Interviewer: The target is an acyl carrier protein from Mycoplasmatota: MEILSVINNIAKKKKMAVTINDSNINKSYKELGIDSLDLFDIIVELESEFNIEFSDEKLMKIKTINDLILYIKELKK

The starting binder is a nanobody: QVQLVESGGGLVQPGGSLRLSCAASGISISKTLTGWYRQAPGKQRELVARSFADIMIDYADSVKGRFTISRDNDKSTVYLQMNSLKPEDTAVYYCNIRYLSRRTGRVEDSWGQGTQVTVSS

Modelled complex:
Amino acid sequence: MEILSVINNIAKKKKMAVTINDSNINKSYKELGIDSLDLFDIIVELESEFNIEFSDEKLMKIKTINDLILYIKELKK
Amino acid sequence: QVQLVESGGGLVQPGGSLRLSCAASGISISKTLTGWYRQAPGKQRELVARSFADIMIDYADSVKGRFTISRDNDKSTVYLQMNSLKPEDTAVYYCNIRYLSRRTGRVEDSWGQGTQVTVSS
Repeated sequence: MEILSVINNIAKKKKMAVTINDSNINKSYKELGIDSLDLFDIIVELESEFNIEFSDEKLMKIKTINDLILYIKELKK
Repeated sequence: QVQLVESGGGLVQPGGSLRLSCAASGISISKTLTGWYRQAPGKQRELVARSFADIMIDYADSVKGRFTISRDNDKSTVYLQMNSLKPEDTAVYYCNIRYLSRRTGRVEDSWGQGTQVTVSS
């Protein structure tokens, strides 16, 4: 399953008012209207879906959904 | 079990400062959603400050620039530095940690018992 599709399914399931696409994938979380609770929910569900563990240090450097997708691709290799 | 104990509340004059602490036991707080909420008499509990790890922090508009949430992962402790306190900040302040329970596989919330903050001349 495409990582972006999984993220959008999580957002829909959690009733977030955002859909990520090519035009906003490089916007900040705040620009997308994603708050700390939304981001927590996204990260927890992604860890479960892809059976991965995000490091605190790398998460601190991730500013956009595109950055998050790239990090997931790195962890899956 | 996860347990939270708040401290640092008290009576303070307008313009004063307090620092709240929330000691967590039974959990590492490094990848949790940690926050402070408050409830004044006759009002609903409201978000004051909330942090996901060191990635993202949200503040209520009414406290921006006056309050700072922080944490010490080694001590499993969350802090709320409250400056320039106003009478409307009077409330019971609650610590909250939201986390993925490895025992149940579900997201769970833990709450402290609260600490009273009173801002009065």

With each chain numbered sequentially, where do they meet?

Designer: All structures and binding outcomes here are computed predictions, with nothing measured in an assay. The target offers a largely helical, hydrophobic surface, including L37, L39, F40, I43, L59 and M60, alongside acidic D35, E47 and D56. The binder's L33, F52 and R98 lie against target F40. Binder K31 forms a salt bridge with target E47, while binder R50 and D58 hydrogen-bond to target S36.

Interviewer: Does G105R bind more tightly than the starting baseline?

Designer: No, it is predicted to bind about as tightly. Neither glycine nor arginine at this CDR3 position keeps contact with the target, and glycine stays.

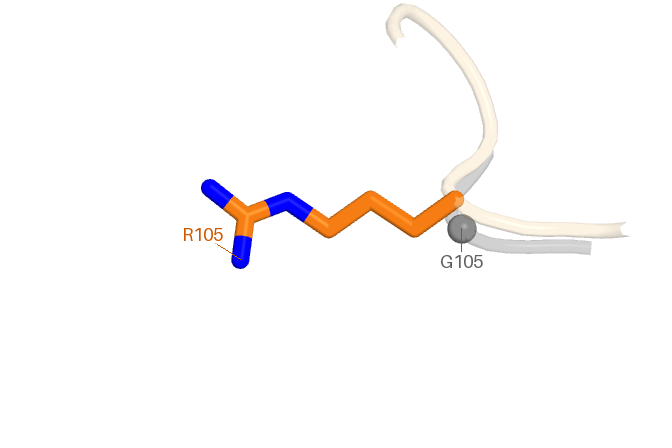
G105R, with no target residue near enough to draw; close-ups show old side chains in gray, new ones in orange and target residues in blue. Only one of the repeated predictions is pictured each time, with dashes for its possible hydrogen bonds; the text follows the consensus of the predictions, so the two can differ.

Interviewer: I only have budget for mutants that improve binding. Does S30N+R98W qualify?

Designer: It doesn't; predicted binding goes down. In CDR1, N30 keeps the hydrogen bond to target D56 and adds packing. In CDR3, W98 holds target F40 but loses L37. The rigid ring may fit less well than flexible arginine, though neither substitution is tested alone.

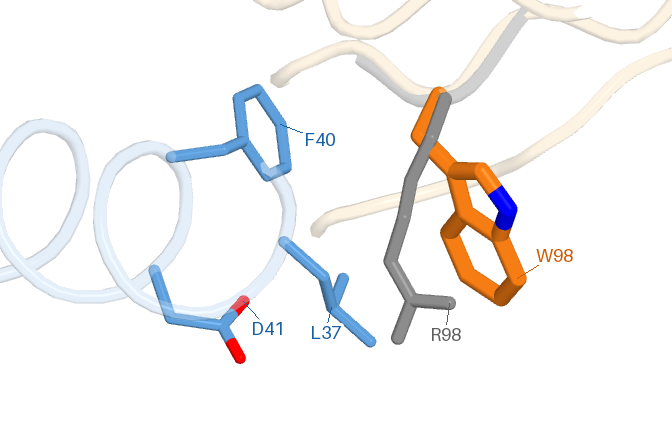
R98W beside target L37, F40 and D41.

Interviewer: What is your best estimate for I55W+M56S: stronger, weaker or preserved binding?

Designer: Preserved, by this estimate, so the baseline stands. In CDR2, W55 adds target Y29 and L39 to its contacts with L59 and M60. Serine gives up methionine's broad packing and meets only target S36, hydrogen-bonding to its backbone. Gain and loss may cancel.

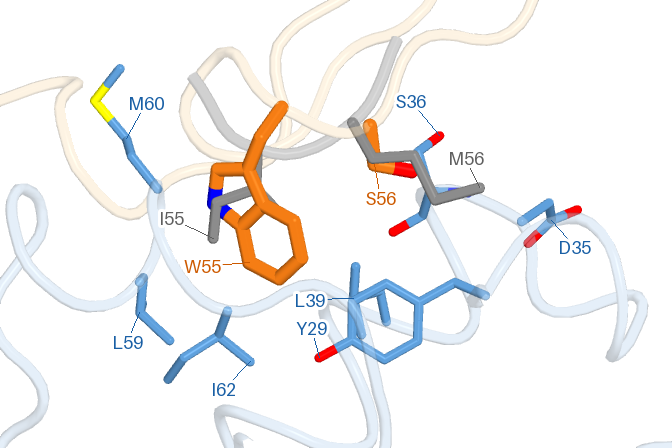
I55W+M56S among target Y29, S36, L39, L59 and M60.

Interviewer: Does D58S bind more tightly than the baseline?

Designer: No, less tightly in the prediction. This CDR2 aspartate hydrogen-bonds to both the side chain and backbone of target S36, which serine only grazes. Binder M56 and R98 also lose some packing. Those bonds seem worth more than relief from the like charge of target D35.

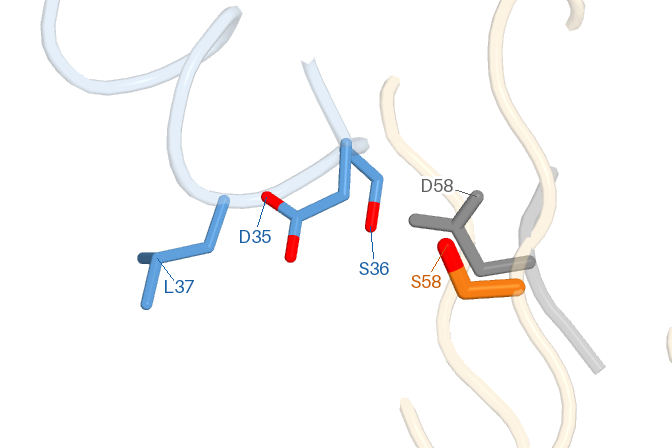
D58S beside target D35, S36 and L37.

Interviewer: Does I55V+M56V earn a place in my budget?

Designer: It does; predicted binding goes up, making this the baseline. V55 trades target L59 for Y29 and keeps M60. V56 retains target Y29, D35, S36 and L39 but drops K30 and I34. The contacts alone don't explain the gain; compact valines may lose less freedom on binding.

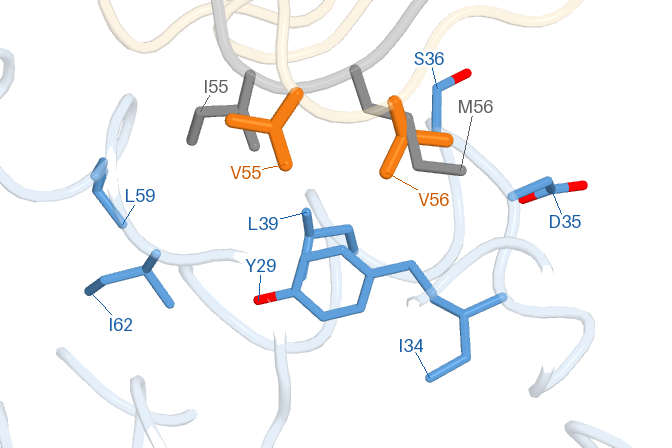
I55V+M56V among target Y29, D35, S36, L39 and L59.

Interviewer: Would V55M+R98Y strengthen, weaken or preserve binding?

Designer: Weaken it greatly, by this estimate. M55 gains target L39 and L59 but releases M60. Y98, like the earlier tryptophan, keeps target F40 and loses L37. That again suggests a ring suits position 98 poorly, although methionine could share the blame.

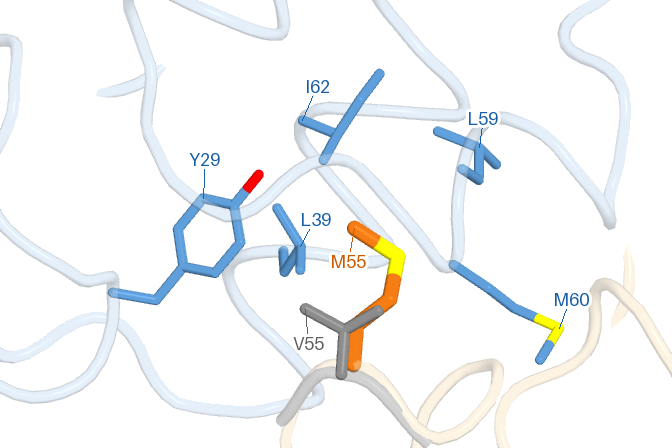
V55M near target Y29, L39, L59 and M60.

Interviewer: Is S30T+D58A a tighter binder than the baseline?

Designer: No, it is predicted to bind far less tightly. The mutant has no reliable placement on the target, so its contacts are unknown. Alanine cannot supply aspartate's hydrogen bonds to target S36, a plausible cause, but threonine might also disturb the bond to target D56.

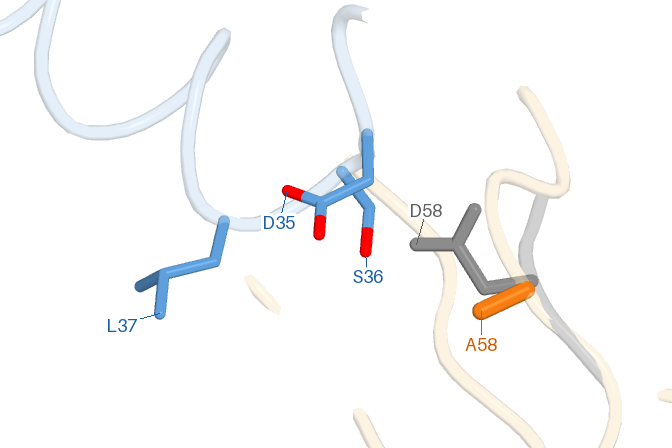
D58A overlaid on the baseline's pose, beside target D35, S36 and L37.

Interviewer: Does A53L qualify as an improvement?

Designer: It qualifies; computed binding goes up, and it joins the baseline. This CDR2 alanine only brushes target M60, whereas leucine rests against both L59 and M60. The longer side chain probably buries hydrophobic surface that alanine leaves exposed.

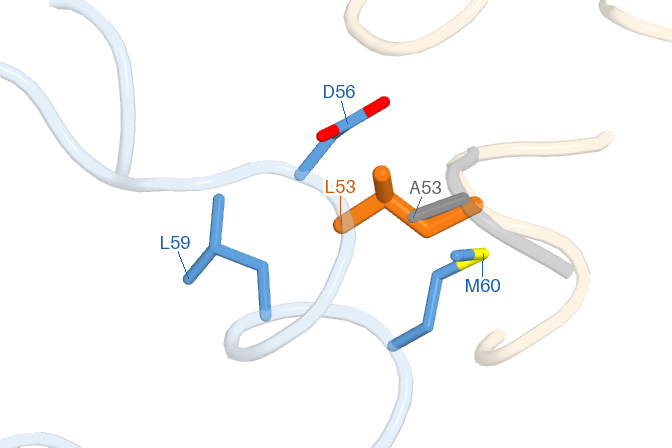
A53L beside target D56, L59 and M60.

Interviewer: What is your estimate for L33Q+R102Y?

Designer: Predicted binding weakens sharply. In CDR1, Q33 still meets target L37 and F40 and gains hydrogen bonds to S36. In CDR3, Y102 loses arginine's marginal contact with target E53. Burying a polar amide beside hydrophobic residues may cost more than its bonds repay, but the two effects aren't separated.

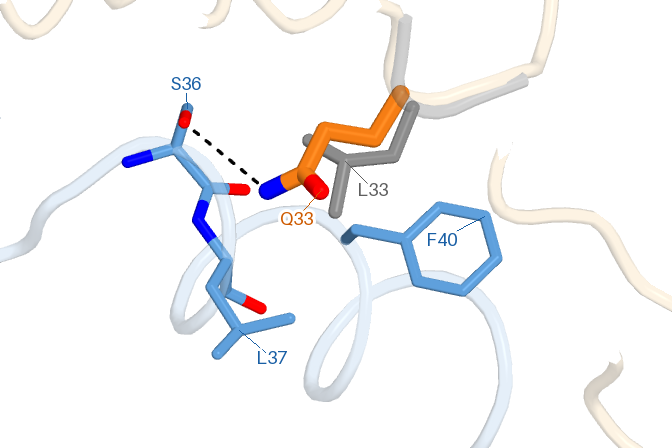
L33Q beside target S36, L37 and F40.

Interviewer: Does S51F tighten binding?

Designer: No, modelled binding is looser. Either residue at this CDR2 position scarcely reaches target S36. Elsewhere, binder V56 loses target L39, and binder R98 loses target L37, suggesting that the bulky ring shifts other parts of the binding surface.

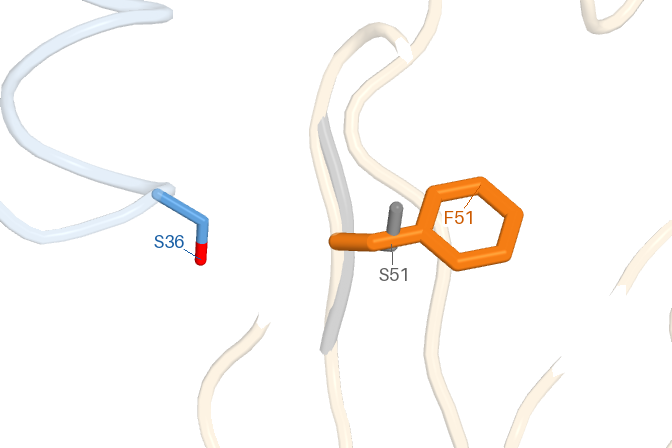
S51F near target S36.

Interviewer: Is R102K worth my budget?

Designer: No; predicted binding is flat, so arginine stays. It only skims target E53, and lysine makes no lasting contact, so there is apparently little to lose.

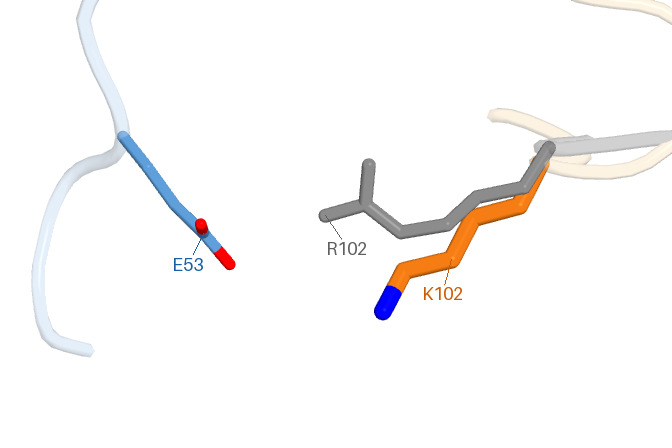
R102K near target E53.

Interviewer: Does T34N+L53I strengthen, weaken or preserve binding?

Designer: Strengthens it, by this estimate, and both substitutions enter the baseline. Position 34 in CDR1 has no stable target contact before or after, and I53 covers target L59 and M60 as leucine does. The differences lie elsewhere: binder K31 gains packing against target F54 and a backbone hydrogen bond to target D56. That aspartate also gains a salt bridge with framework R71, while losing its bond to binder S30. This rearrangement may explain the gain, without showing which substitution drives it.

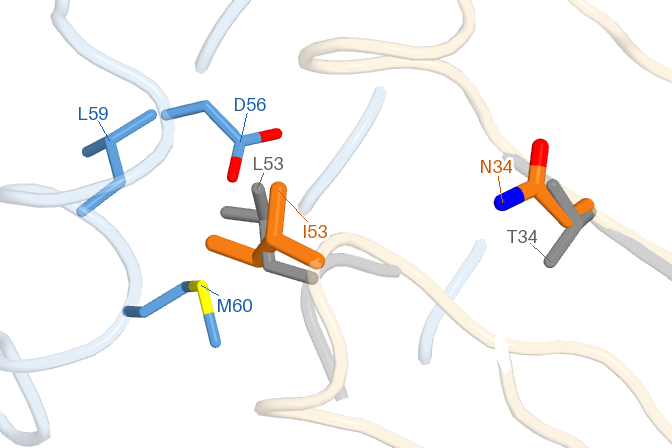
T34N+L53I with target D56, L59 and M60.

Interviewer: Does L33M+D58N bind more tightly than that baseline?

Designer: No, far less tightly, as predicted. M33 still meets target S36, L37 and F40, and N58 keeps the hydrogen bonds to target S36 while removing the like charge near D35. These contacts don't explain the drop.

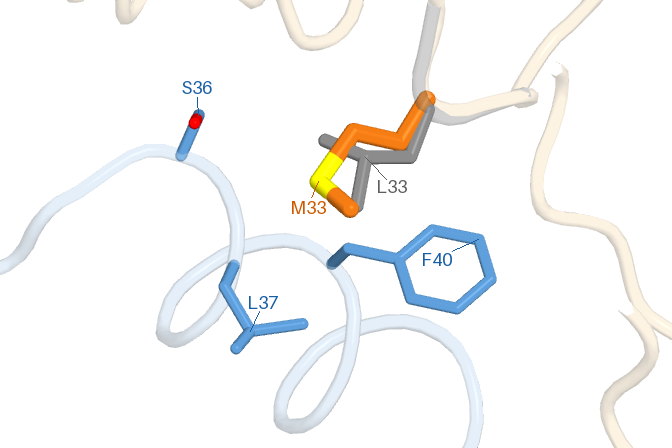
L33M beside target S36, L37 and F40.

Interviewer: Does K31R+D58E make the budget?

Designer: It doesn't; expected binding goes down. In CDR1, R31 keeps the salt bridge to target E47 and adds one to E53, but loses packing on F54 and L59 and the backbone bond to D56. E58 retains the bonds to target S36 and remains near D35. Either longer side chain may fit less well.

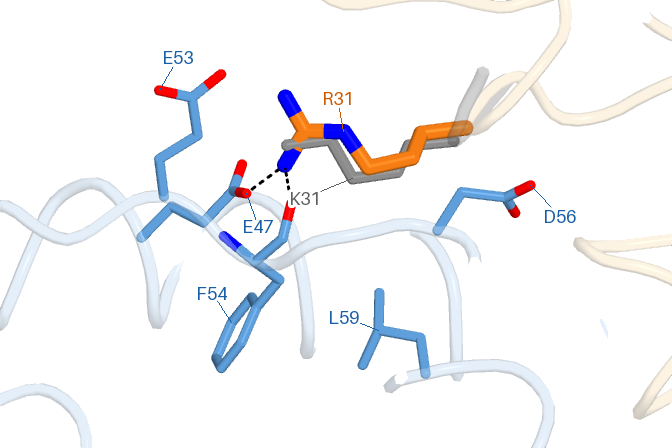
K31R among target E47, E53, F54, D56 and L59.

Interviewer: And your best estimate for F52G+V56L?

Designer: Much weaker predicted binding. Glycine removes the CDR2 ring that covers target S36, L39, F40 and I43, and L56 loses target Y29 and L39. Binder K31 also lets go of target D56. New contacts, including a salt bridge from binder R98 to target D41, apparently cannot replace the lost hydrophobic packing.

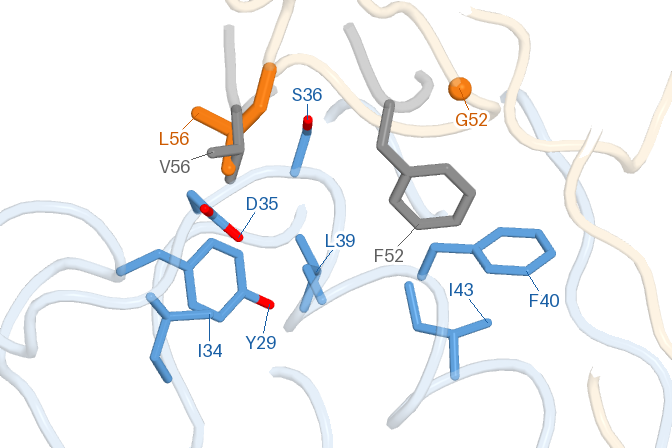
F52G+V56L among target Y29, S36, L39, F40 and I43.

Interviewer: Does F52L+R98F bind more tightly than the baseline?

Designer: No, far less tightly in the prediction. L52 keeps target L39 and F40 but misses S36 and I43, while F98 loses target L37. Binder S30 and K31 gain polar contacts, yet the thinner hydrophobic coverage probably matters more.

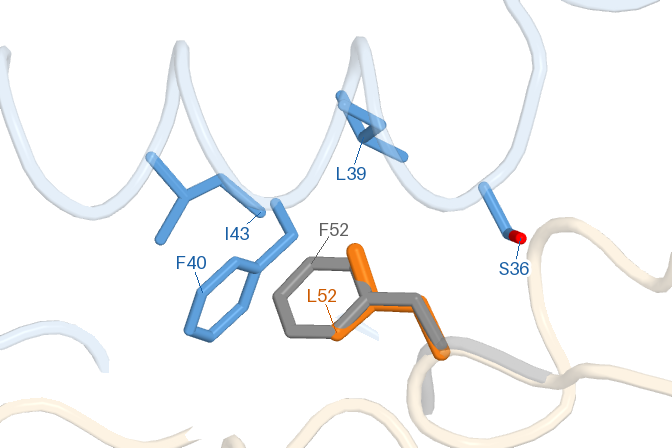
F52L beside target S36, L39, F40 and I43.

Interviewer: Which design comes out best overall?

Designer: The one carrying T34N+A53I+I55V+M56V. It has a confidently modelled interface and is predicted to bind far better than the start: QVQLVESGGGLVQPGGSLRLSCAASGISISKTLNGWYRQAPGKQRELVARSFIDVVIDYADSVKGRFTISRDNDKSTVYLQMNSLKPEDTAVYYCNIRYLSRRTGRVEDSWGQGTQVTVSS

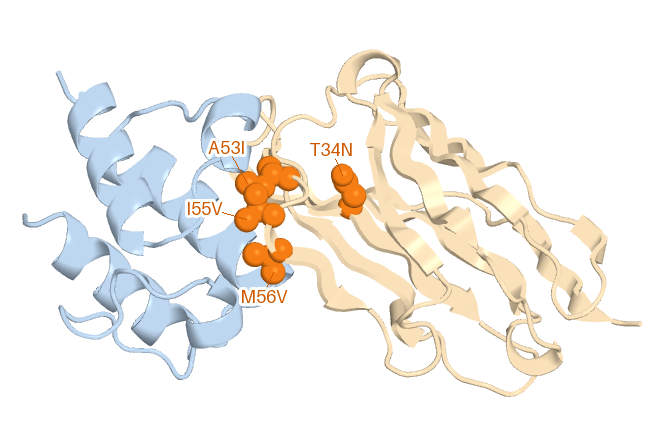
The final complex, with the target pale blue, the binder pale orange and the side chains of T34N+A53I+I55V+M56V as orange spheres.

Interviewer: What does this target want from a binder?

Designer: The predictions favor hydrophobic cover around target F40, supplied by binder L33, aromatic F52 and the long chain of R98. They favor a larger aliphatic residue than alanine at binder position 53, against target L59 and M60, with isoleucine doing best in company with N34. Compact valines at binder positions 55 and 56 work as a pair near target Y29.

Around that packing, the favored design places binder K31 against target E47, binder R71 against target D56, and binder D58 against target S36, despite the neighboring negative charge.

The predictions argue against serine at binder position 58 and phenylalanine at 51. From paired substitutions, and so less certainly, they also discourage other replacements at 58, rings at 98, smaller residues at 52, and glutamine or methionine at 33. Extra hydrogen bonds or salt bridges do not reliably improve predicted binding, especially when they come with lost packing.